# Minibinder design against a DUF2089 domain-containing protein

The target was a DUF2089 domain-containing protein from a Chloroflexota bacterium, possibly one domain of the full protein. Its site was mostly helical and mixed hydrophobic side chains with polar and charged ones.

Target sequence: MHPLPSQCPICGGEVVVTQINCRDCNTTIDGQFSSRTFSQLTPKQMDFVETFVRLEGKITHMEKELGYSYPTIRKLLHDVIRALGYEPGGDDTSELSEKERQKILTDLDEGAISYEDAMKLLKDEEK

Starting minibinder, 91 residues: SLSMKQITKIIKMALADMAEDIEKEFPDDKEAKKLIKEAEKIIKSGKKDKKEGKKGLELMKKMIDYMMDSGMFGNVLIYAELFQRLLKRLS

Folding the sequences together gives this model.
């Protein structure tokens, strides 16, 4: 028995379950049933979620167990949130790429800009 | 390039920013209060030698870990990247 596909294998469209059968009493129920929950996650994303829950969301423990950096774990979590149909929280406000952040930190490290000016550039402060 | 006094000053400024962020988010948490008190001691010490810088950096790591494990995802990336730079300077 195969797992229920979350996307049409032909066109990638949304899958809706229209019939279920109870294997115990052989009752068939017709309708429109959603596969709402975590079925839209890839197997890899599901493994990540299971690890996240088991470690109680402790990122430092996830870094140790998975061997990933904090930015990587943050990205994977945000990918899961989007796959579930939500947008990640607004506390991730940086529009800067990693390259742009490292340039600013290099300027700080070389003394070309102050700490205050570096933080203003790195933080996406409200207008 | 930056002197040891300047590096230690940067560490103390980062500690002050992180302490403010943690206090705003978790004003009643016991672990948060401990970290904030430790940060205040280092900030107020006036020392800017390498030993004081290393103490500050060690606390900076603890505060970053607290923020990551408490779901404070805002500026944590910035602090973590800054920490790596400062760690290289003091190693």
């Amino acid at each position: 028995m195969h797992p229920l596909p979350s996307q049409c294998p032909i066109c990638g469209g949304e899958v809706v379950v229209t019939q279920i059968n109870c294997r115990d009493c052989n009752t068939t129920i017709d309708g429109q049933f959603s596969s709402r929950t975590f079925s839209q996650l890839t197997p890899k994303q599901m493994d990540f979620v299971e690890t996240f829950v088991r470690l109680e969301g402790k990122i430092t423990h996830m870094e140790k167990e998975l061997g990933y950096s904090y930015p990587t774990i943050r990205k994977l979590l945000h990918d899961v949130i989007r796959a579930l149909g939500y947008e990640p929280g607004g506390d991730d406000t940086s529009e800067l790429s990693e390259k742009e952040r490292q340039k600013i930190l290099t300027d700080l490290d070389e003394g070309a800009i102050s700490y205050e000016d570096a933080m203003k550039l790195l933080k996406d402060e409200e207008k | 390039s930056l002197s040891m006094k300047q590096i230690t000053k940067i560490i103390k400024m980062a500690l002050a920013d992180m302490a403010e962020d943690i206090e705003k988010e978790f004003p009643d948490d016991k672990e948060a209060k401990k970290l904030i008190k430790e940060a205040e001691k280092i900030i107020k010490s006036g020392k800017k030698d390498k030993k004081e810088g290393k103490k500050g950096l060690e606390l900076m790591k603890k505060m970053i870990d607290y923020m990551m494990d408490s779901g404070m995802f805002g500026n944590v990336l910035i602090y973590a990247e800054l920490f790596q730079r400062l760690l290289k300077r003091l190693s």

Every structure and binding outcome here came from computation, not from experiment. Each candidate was made from the working design, the best so far, and compared with it. Residues belong to the binder unless marked as the target's.

1. Ser1Arg + Asp17Phe + Ile78Phe + Glu81Asp ranked far worse than the starting design and could not be placed reliably on the target. Asp17 and Glu81 had formed salt bridges with target Lys123 and Arg101, while Ile78 lay against target Met119, Leu122 and Lys123. Removing one acid, shortening another and enlarging a packed side chain could each have contributed.

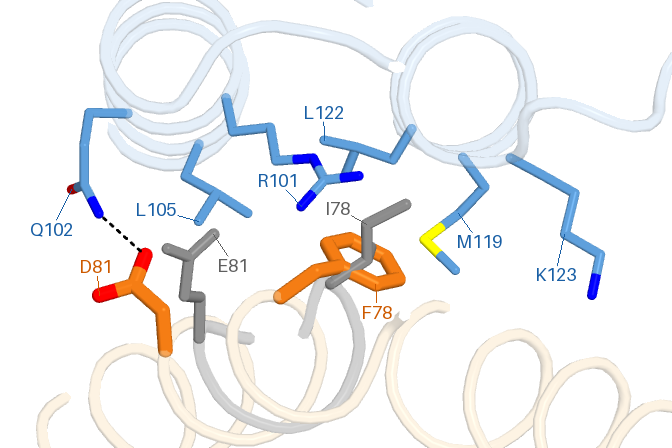
Ile78Phe + Glu81Asp, with old side chains in gray, new ones in orange, and target residues including Arg101, Met119 and Leu122 in blue. In every panel, a dashed line is a polar contact in that particular model; the text goes by what most predictions agree on, which may be fewer bonds.

2. Leu2Phe + Arg85Gln gave a poorer predicted binder, with an uncertain binding mode. Leu2 had touched target Asp109 and Gly111, and Arg85 in helix 4 had hydrogen-bonded to target Gln102 and Thr106. The shorter, neutral glutamine may have been unable to sustain those bonds.

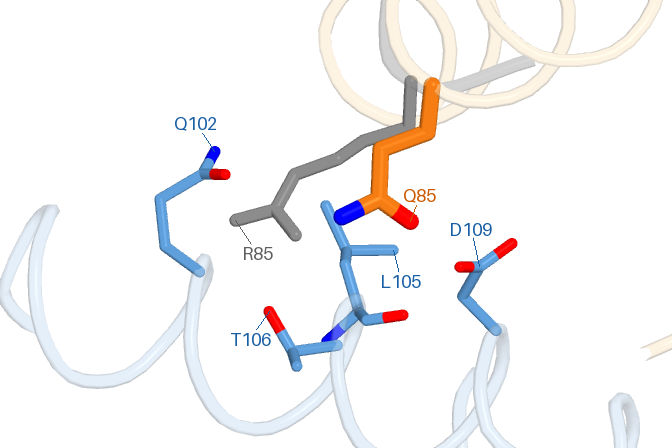
Arg85Gln beside target Gln102, Leu105, Thr106 and Asp109.

3. For Leu2Glu + Asp65Leu, the predicted effect was strongly negative. No dependable complex emerged, but Glu2 would have brought a like charge toward target Asp109, and Leu65 replaced a polar helix 3 neighbour of target Thr60.

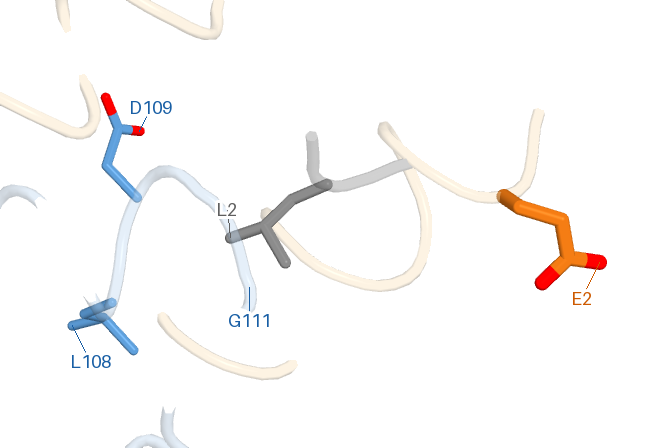
Leu2Glu overlaid on the earlier pose, near target Leu108, Asp109 and Gly111.

4. Ile10Arg + Asp17Phe + Asp69Phe + Glu81Trp ranked far worse, and its position on the target was unresolved. Ile10 had nestled against target Leu108 and Tyr115, probably a poor setting for a charge. Three acids that made hydrogen bonds or salt bridges also gave way to aromatics, including Asp69, which had bonded to the backbone of target Ile59 and Thr60.

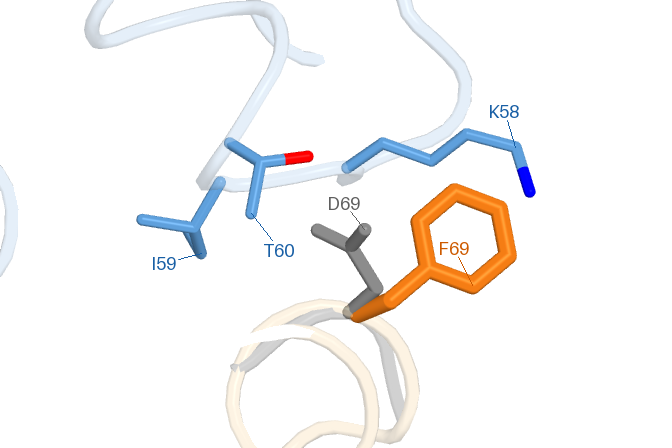
Asp69Phe superimposed on the earlier pose, with target Lys58, Ile59 and Thr60.

5. Met13Gly + Phe73Arg + Leu77Ser + Ile78Ala was a much poorer predicted binder, without a trustworthy pose. All four original side chains had offered hydrophobic surface, including Phe73 to target Ile59 and Tyr70, and Leu77 to target Pro71 and Arg101. Small or polar replacements presumably gave up too much packing.

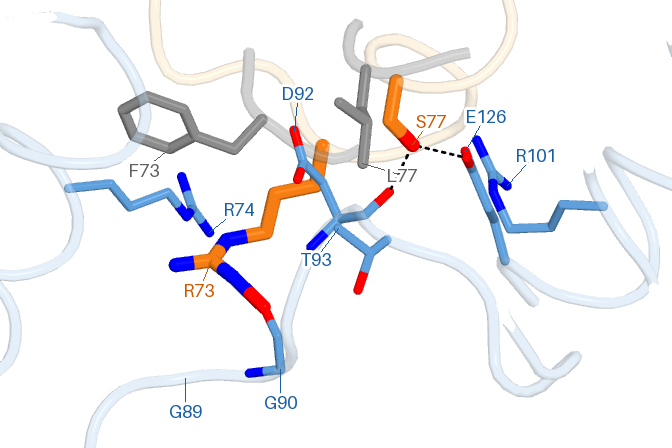
Phe73Arg + Leu77Ser with target residues including Arg74, Asp92 and Arg101.

6. The predicted effect of Met68Gln + Asp69Leu was negative. The new contacts were uncertain, but the pair reversed the local chemistry: a polar group replaced the methionine against target Ile59 and Tyr70, and leucine's side chain could not accept Asp69's hydrogen bonds.

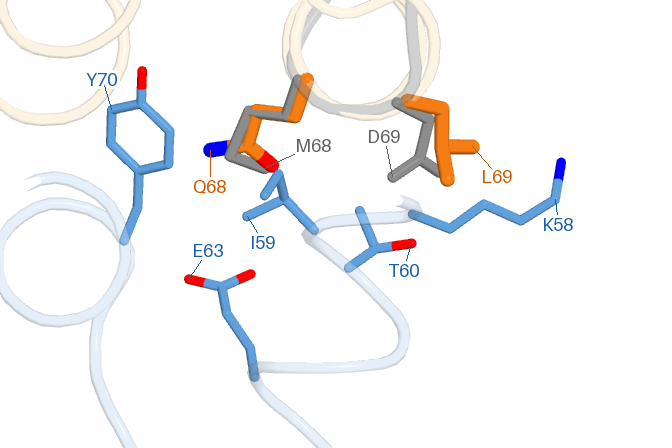
Met68Gln + Asp69Leu laid over the earlier pose, near target Ile59, Thr60 and Tyr70.

7. Ile7Val + Lys9Gln + Lys50Arg + Met68Lys ranked better and became the working design. Positions 7, 9 and 50 had no persistent target contact before or after. Lys68 in helix 3 kept methionine's packing against target Ile59 and Tyr70, and added contact with target Thr60 and a salt bridge to target Glu63. Its hydrocarbon stem and charged tip seemed to suit this mixed surface, although this candidate did not isolate the edit.

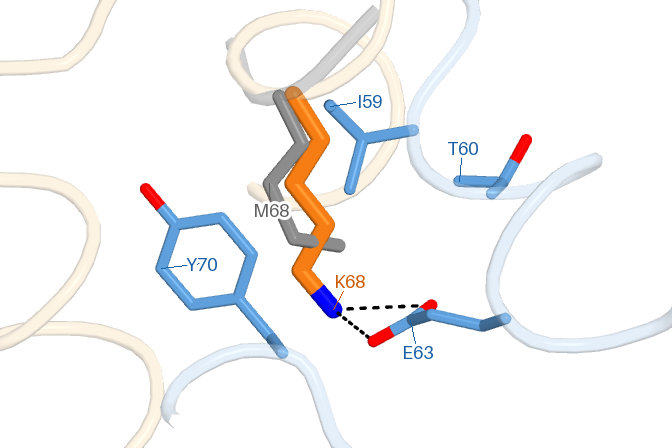
Met68Lys among target Ile59, Thr60, Glu63 and Tyr70.

8. Ala80Met produced a better predicted binder and was carried forward. Alanine in helix 4 had only grazed target Tyr70, whereas the longer methionine rested against it, plausibly filling spare space. Tyr79 also gained contact with target Met119. The improvement came despite the loss of Asp17's salt bridge and of Leu77's packing against target Tyr70 and Pro71.

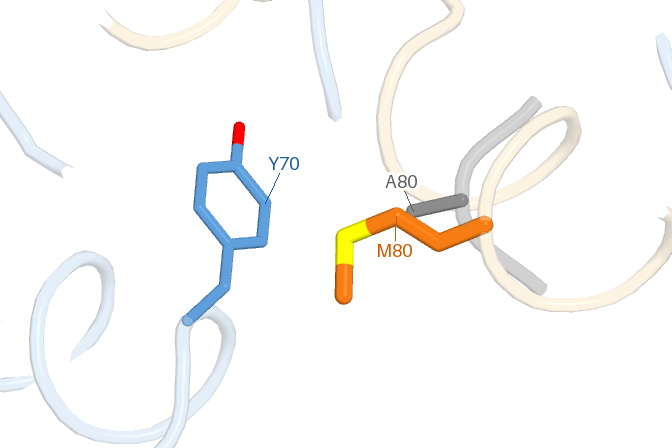
Ala80Met next to target Tyr70.

9. Asp69Pro + Gly74Ala + Leu82His + Arg85Leu had a strongly negative predicted effect and no reliable placement. The hydrogen-bonding side chains at 69 and 85 were both removed, and a more polar histidine replaced the leucine against target Leu105. Any of these could have mattered, as could restricting the loop at Gly74.

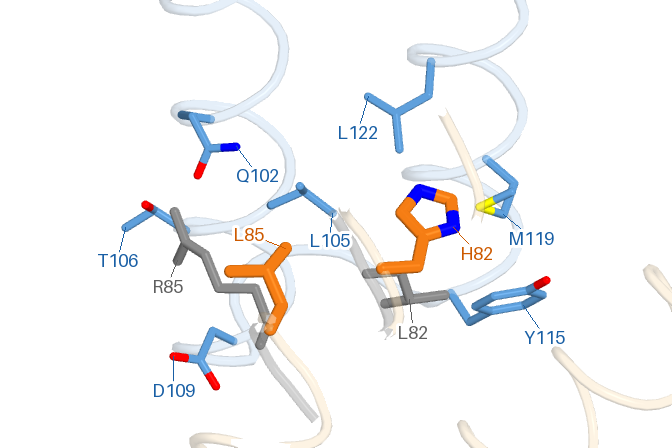
Leu82His + Arg85Leu overlaid on the earlier pose, with target Gln102, Leu105, Thr106 and Tyr115.

10. With Leu82Pro + Arg85Ser, the design ranked far worse. Both original residues had leaned on target Leu105, and no clear arrangement replaced theirs. Proline probably disturbed helix 4, while serine lacked arginine's reach.

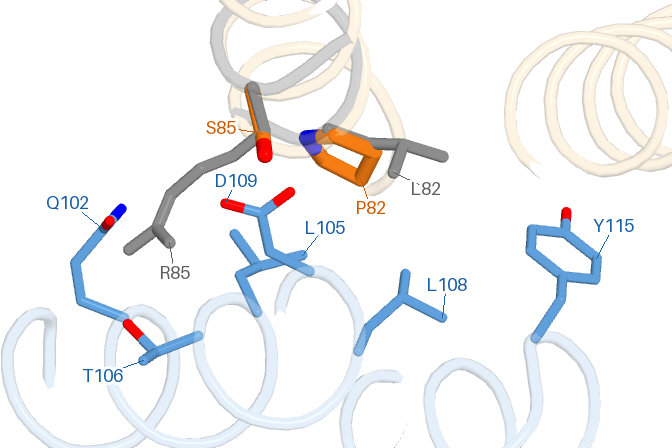
Leu82Pro + Arg85Ser superimposed on the earlier pose, beside target Leu105, Thr106 and Asp109.

11. Asp69Glu alone made a poorer predicted binder. Glutamate found a hydrogen bond to target His61 but lost those to the target's Ile59 backbone and Thr60 backbone and side chain. Asp65 and Lys68 lost packing nearby, though Lys68 gained a backbone hydrogen bond. With the charge unchanged, aspartate's shorter length appeared to be what fitted here.

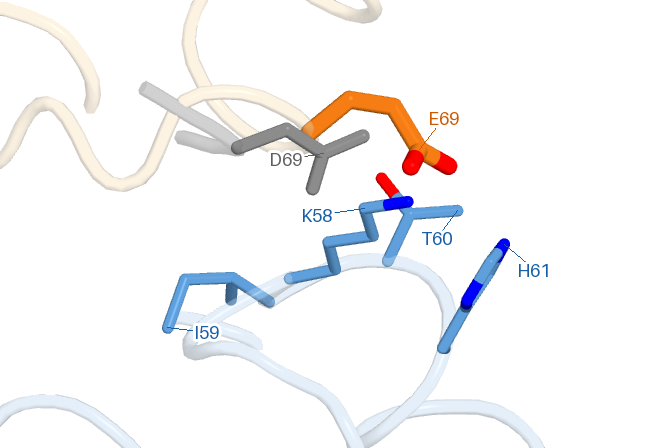
Asp69Glu alongside target Lys58, Ile59, Thr60 and His61.

12. Met13Val + Ala14Tyr ranked far worse, leaving the complex poorly defined. Both helix 1 positions had sat against target Tyr115, with Met13 also reaching target Glu116. Tyrosine may have been too large for alanine's space, and valine is shorter and less suited to helices than methionine.

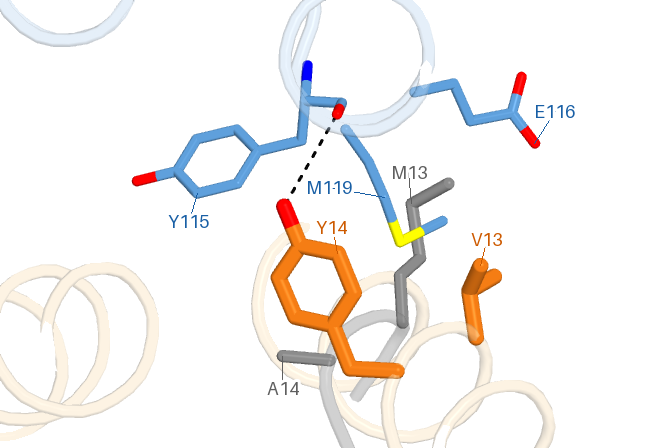
Met13Val + Ala14Tyr near target Tyr115, Glu116 and Met119.

13. The reversion Lys68Met had a negative predicted effect. Methionine still met target Ile59 and Tyr70, but the contact with target Thr60 and the salt bridge to target Glu63 disappeared. This isolated the benefit of Lys68 and suggested that its charge was useful.

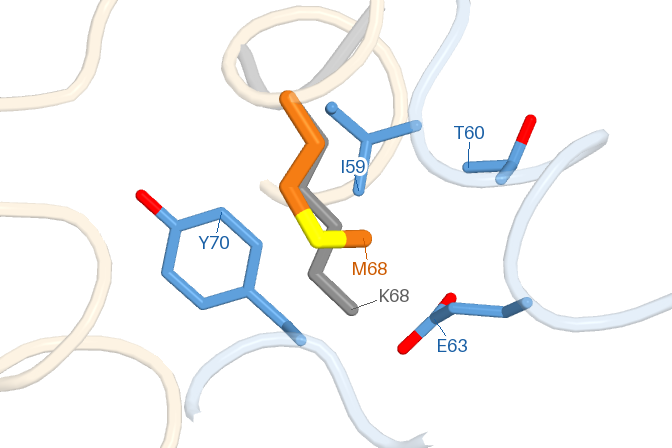
Lys68Met with target Ile59, Thr60, Glu63 and Tyr70.

14. For Asp21Glu + Phe83Gly, the predicted effect was positive, and both edits entered the working design. Asp21 in helix 1 had made no lasting contact, while the longer Glu21 formed a salt bridge with target Lys123. Asp17 regained its bridge to that lysine, and Tyr79 hydrogen-bonded to it while leaving target Met119. This polar cluster may explain the gain, but Phe83Gly, without steady target contact in either form, could have acted indirectly.

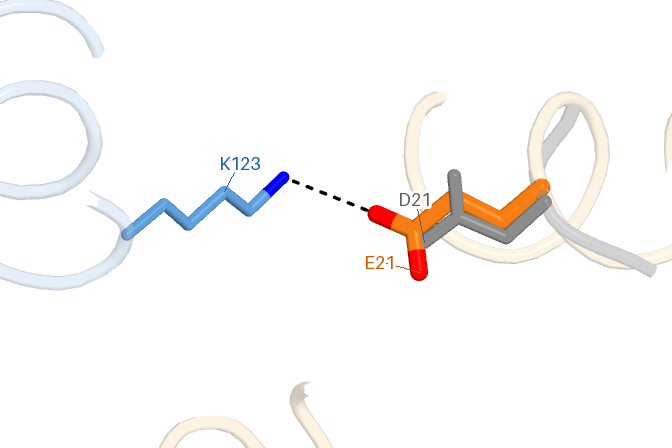
Asp21Glu beside target Lys123.

15. Lys68Phe + Phe73Arg + Ile78Ala + Tyr79Glu was a much poorer predicted binder. Phe68 retained only the contact with target Ile59. Arg73 merely brushed target Gly90, where the loop's phenylalanine had engaged target Ile59, Tyr70, Arg74 and Asp92, and Asp69 lost its bonds to the target backbone. Ala78 kept its partners and Glu79 paired with target Lys123, but this apparently could not compensate.

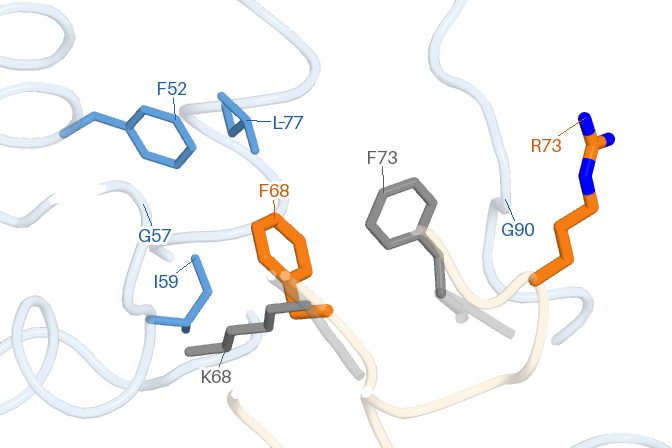
Lys68Phe + Phe73Arg near target Ile59 and Gly90, with the old binder laid onto the new pose.

16. Met67Gln ranked about the same and was not kept. Neither side chain at this helix 3 position engaged the target consistently, which fitted the neutral result, although Arg85 picked up packing against target Asp109.

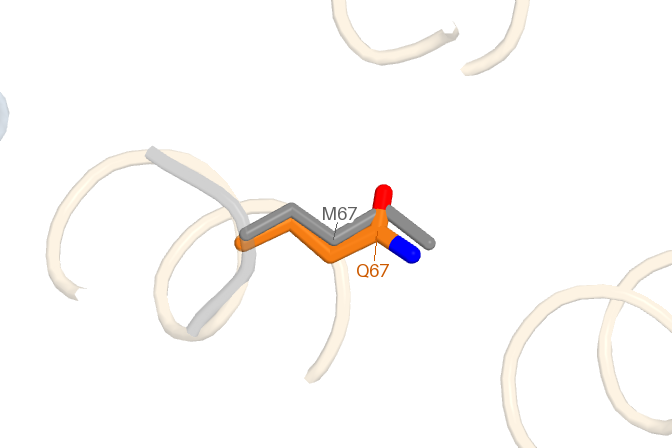
Met67Gln, with no target residue near enough to draw.

17. The predicted effect of Ile10Met + Lys68Asn + Phe73Tyr + Arg85Met was strongly negative. Met10 preserved isoleucine's contacts, but Asn68 touched only target Thr60. Tyr73 left target Tyr70 and hydrogen-bonded to the backbone of target Gly57. Met85 offered packing without arginine's hydrogen bonds or its salt bridge to target Asp109. Asp69 again lost its backbone partners, so the damage was probably shared among several positions.

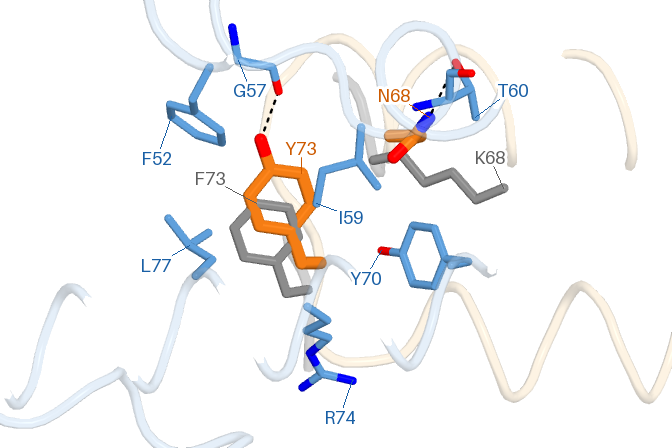
Lys68Asn + Phe73Tyr among target Gly57, Ile59, Thr60, Tyr70 and Arg74.

18. Glu21His + Ile78Thr + Met80Ile + Arg85Phe ranked worse. Target Lys123 lost its salt bridge from position 21 and its packing from position 78, while Ile80 still reached target Tyr70. Phe85 lay against target Leu105 and Asp109 but made no polar bonds, again suggesting that packing alone did not replace them.

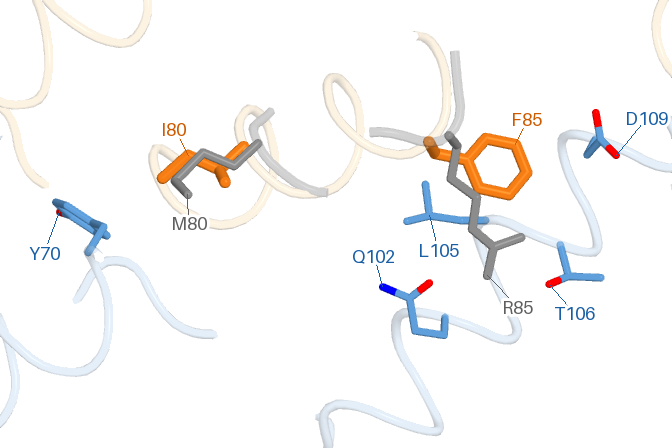
Met80Ile + Arg85Phe with target Tyr70, Gln102, Leu105, Thr106 and Asp109.

19. Lys44Ala + Leu90Val had a roughly neutral predicted effect, and the working design stayed as it was. Neither position had regular target contact before or after, and Phe73's loss of contact with target Asp92 carried no evident cost.

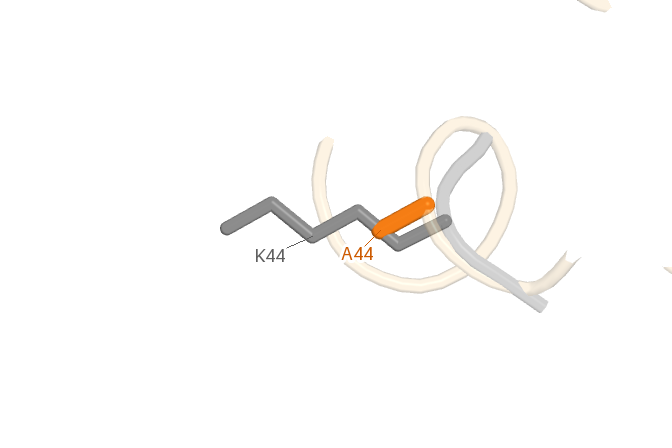
Lys44Ala, with no target residue within drawing range.

The best design overall was candidate 14, which ranked far better than the start and had a confidently predicted interface. It carried Ile7Val + Lys9Gln + Asp21Glu + Lys50Arg + Met68Lys + Ala80Met + Phe83Gly.

Final sequence: SLSMKQVTQIIKMALADMAEEIEKEFPDDKEAKKLIKEAEKIIKSGKKDRKEGKKGLELMKKMIDYMKDSGMFGNVLIYMELGQRLLKRLS

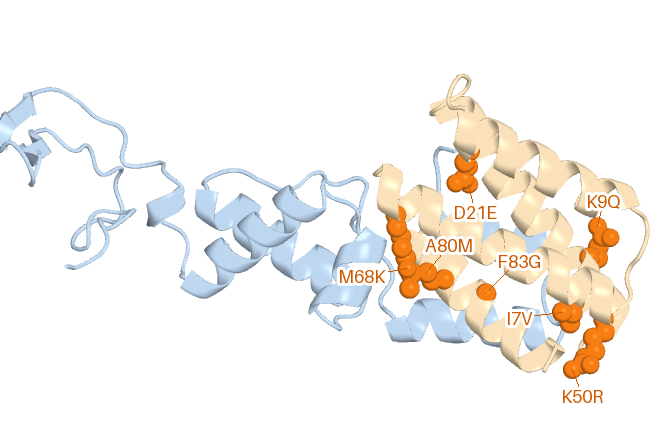
The whole final complex, with the target in pale blue, the binder in pale orange and side chains that differ from the start as orange spheres.

The predictions favored a binder that covered two regions of the target. Around target Ile59, Thr60, Glu63 and Tyr70, single edits gave the clearest preferences: lysine at 68 for packing plus a salt bridge, the short aspartate at 69 for hydrogen bonds to the target backbone, and methionine over alanine at 80 to reach the tyrosine. Phe73 added aromatic packing there, though it was only changed alongside other residues.

In the second region, the evidence came from contacts and combined edits and was less certain. The predictions favored Arg85 against target Gln102, Thr106 and Asp109, Glu81 opposite target Arg101, and acids at 17 and 21 within reach of target Lys123. They also favored hydrophobic residues at 10, 13, 78 and 82, and a small one at 14, along target Leu105, Leu108, Tyr115, Met119 and Leu122. The changes to avoid, on these predictions, were lengthening Asp69, trading polar anchors for hydrophobic groups, putting charge at 10 or 73, and placing proline within an interface helix.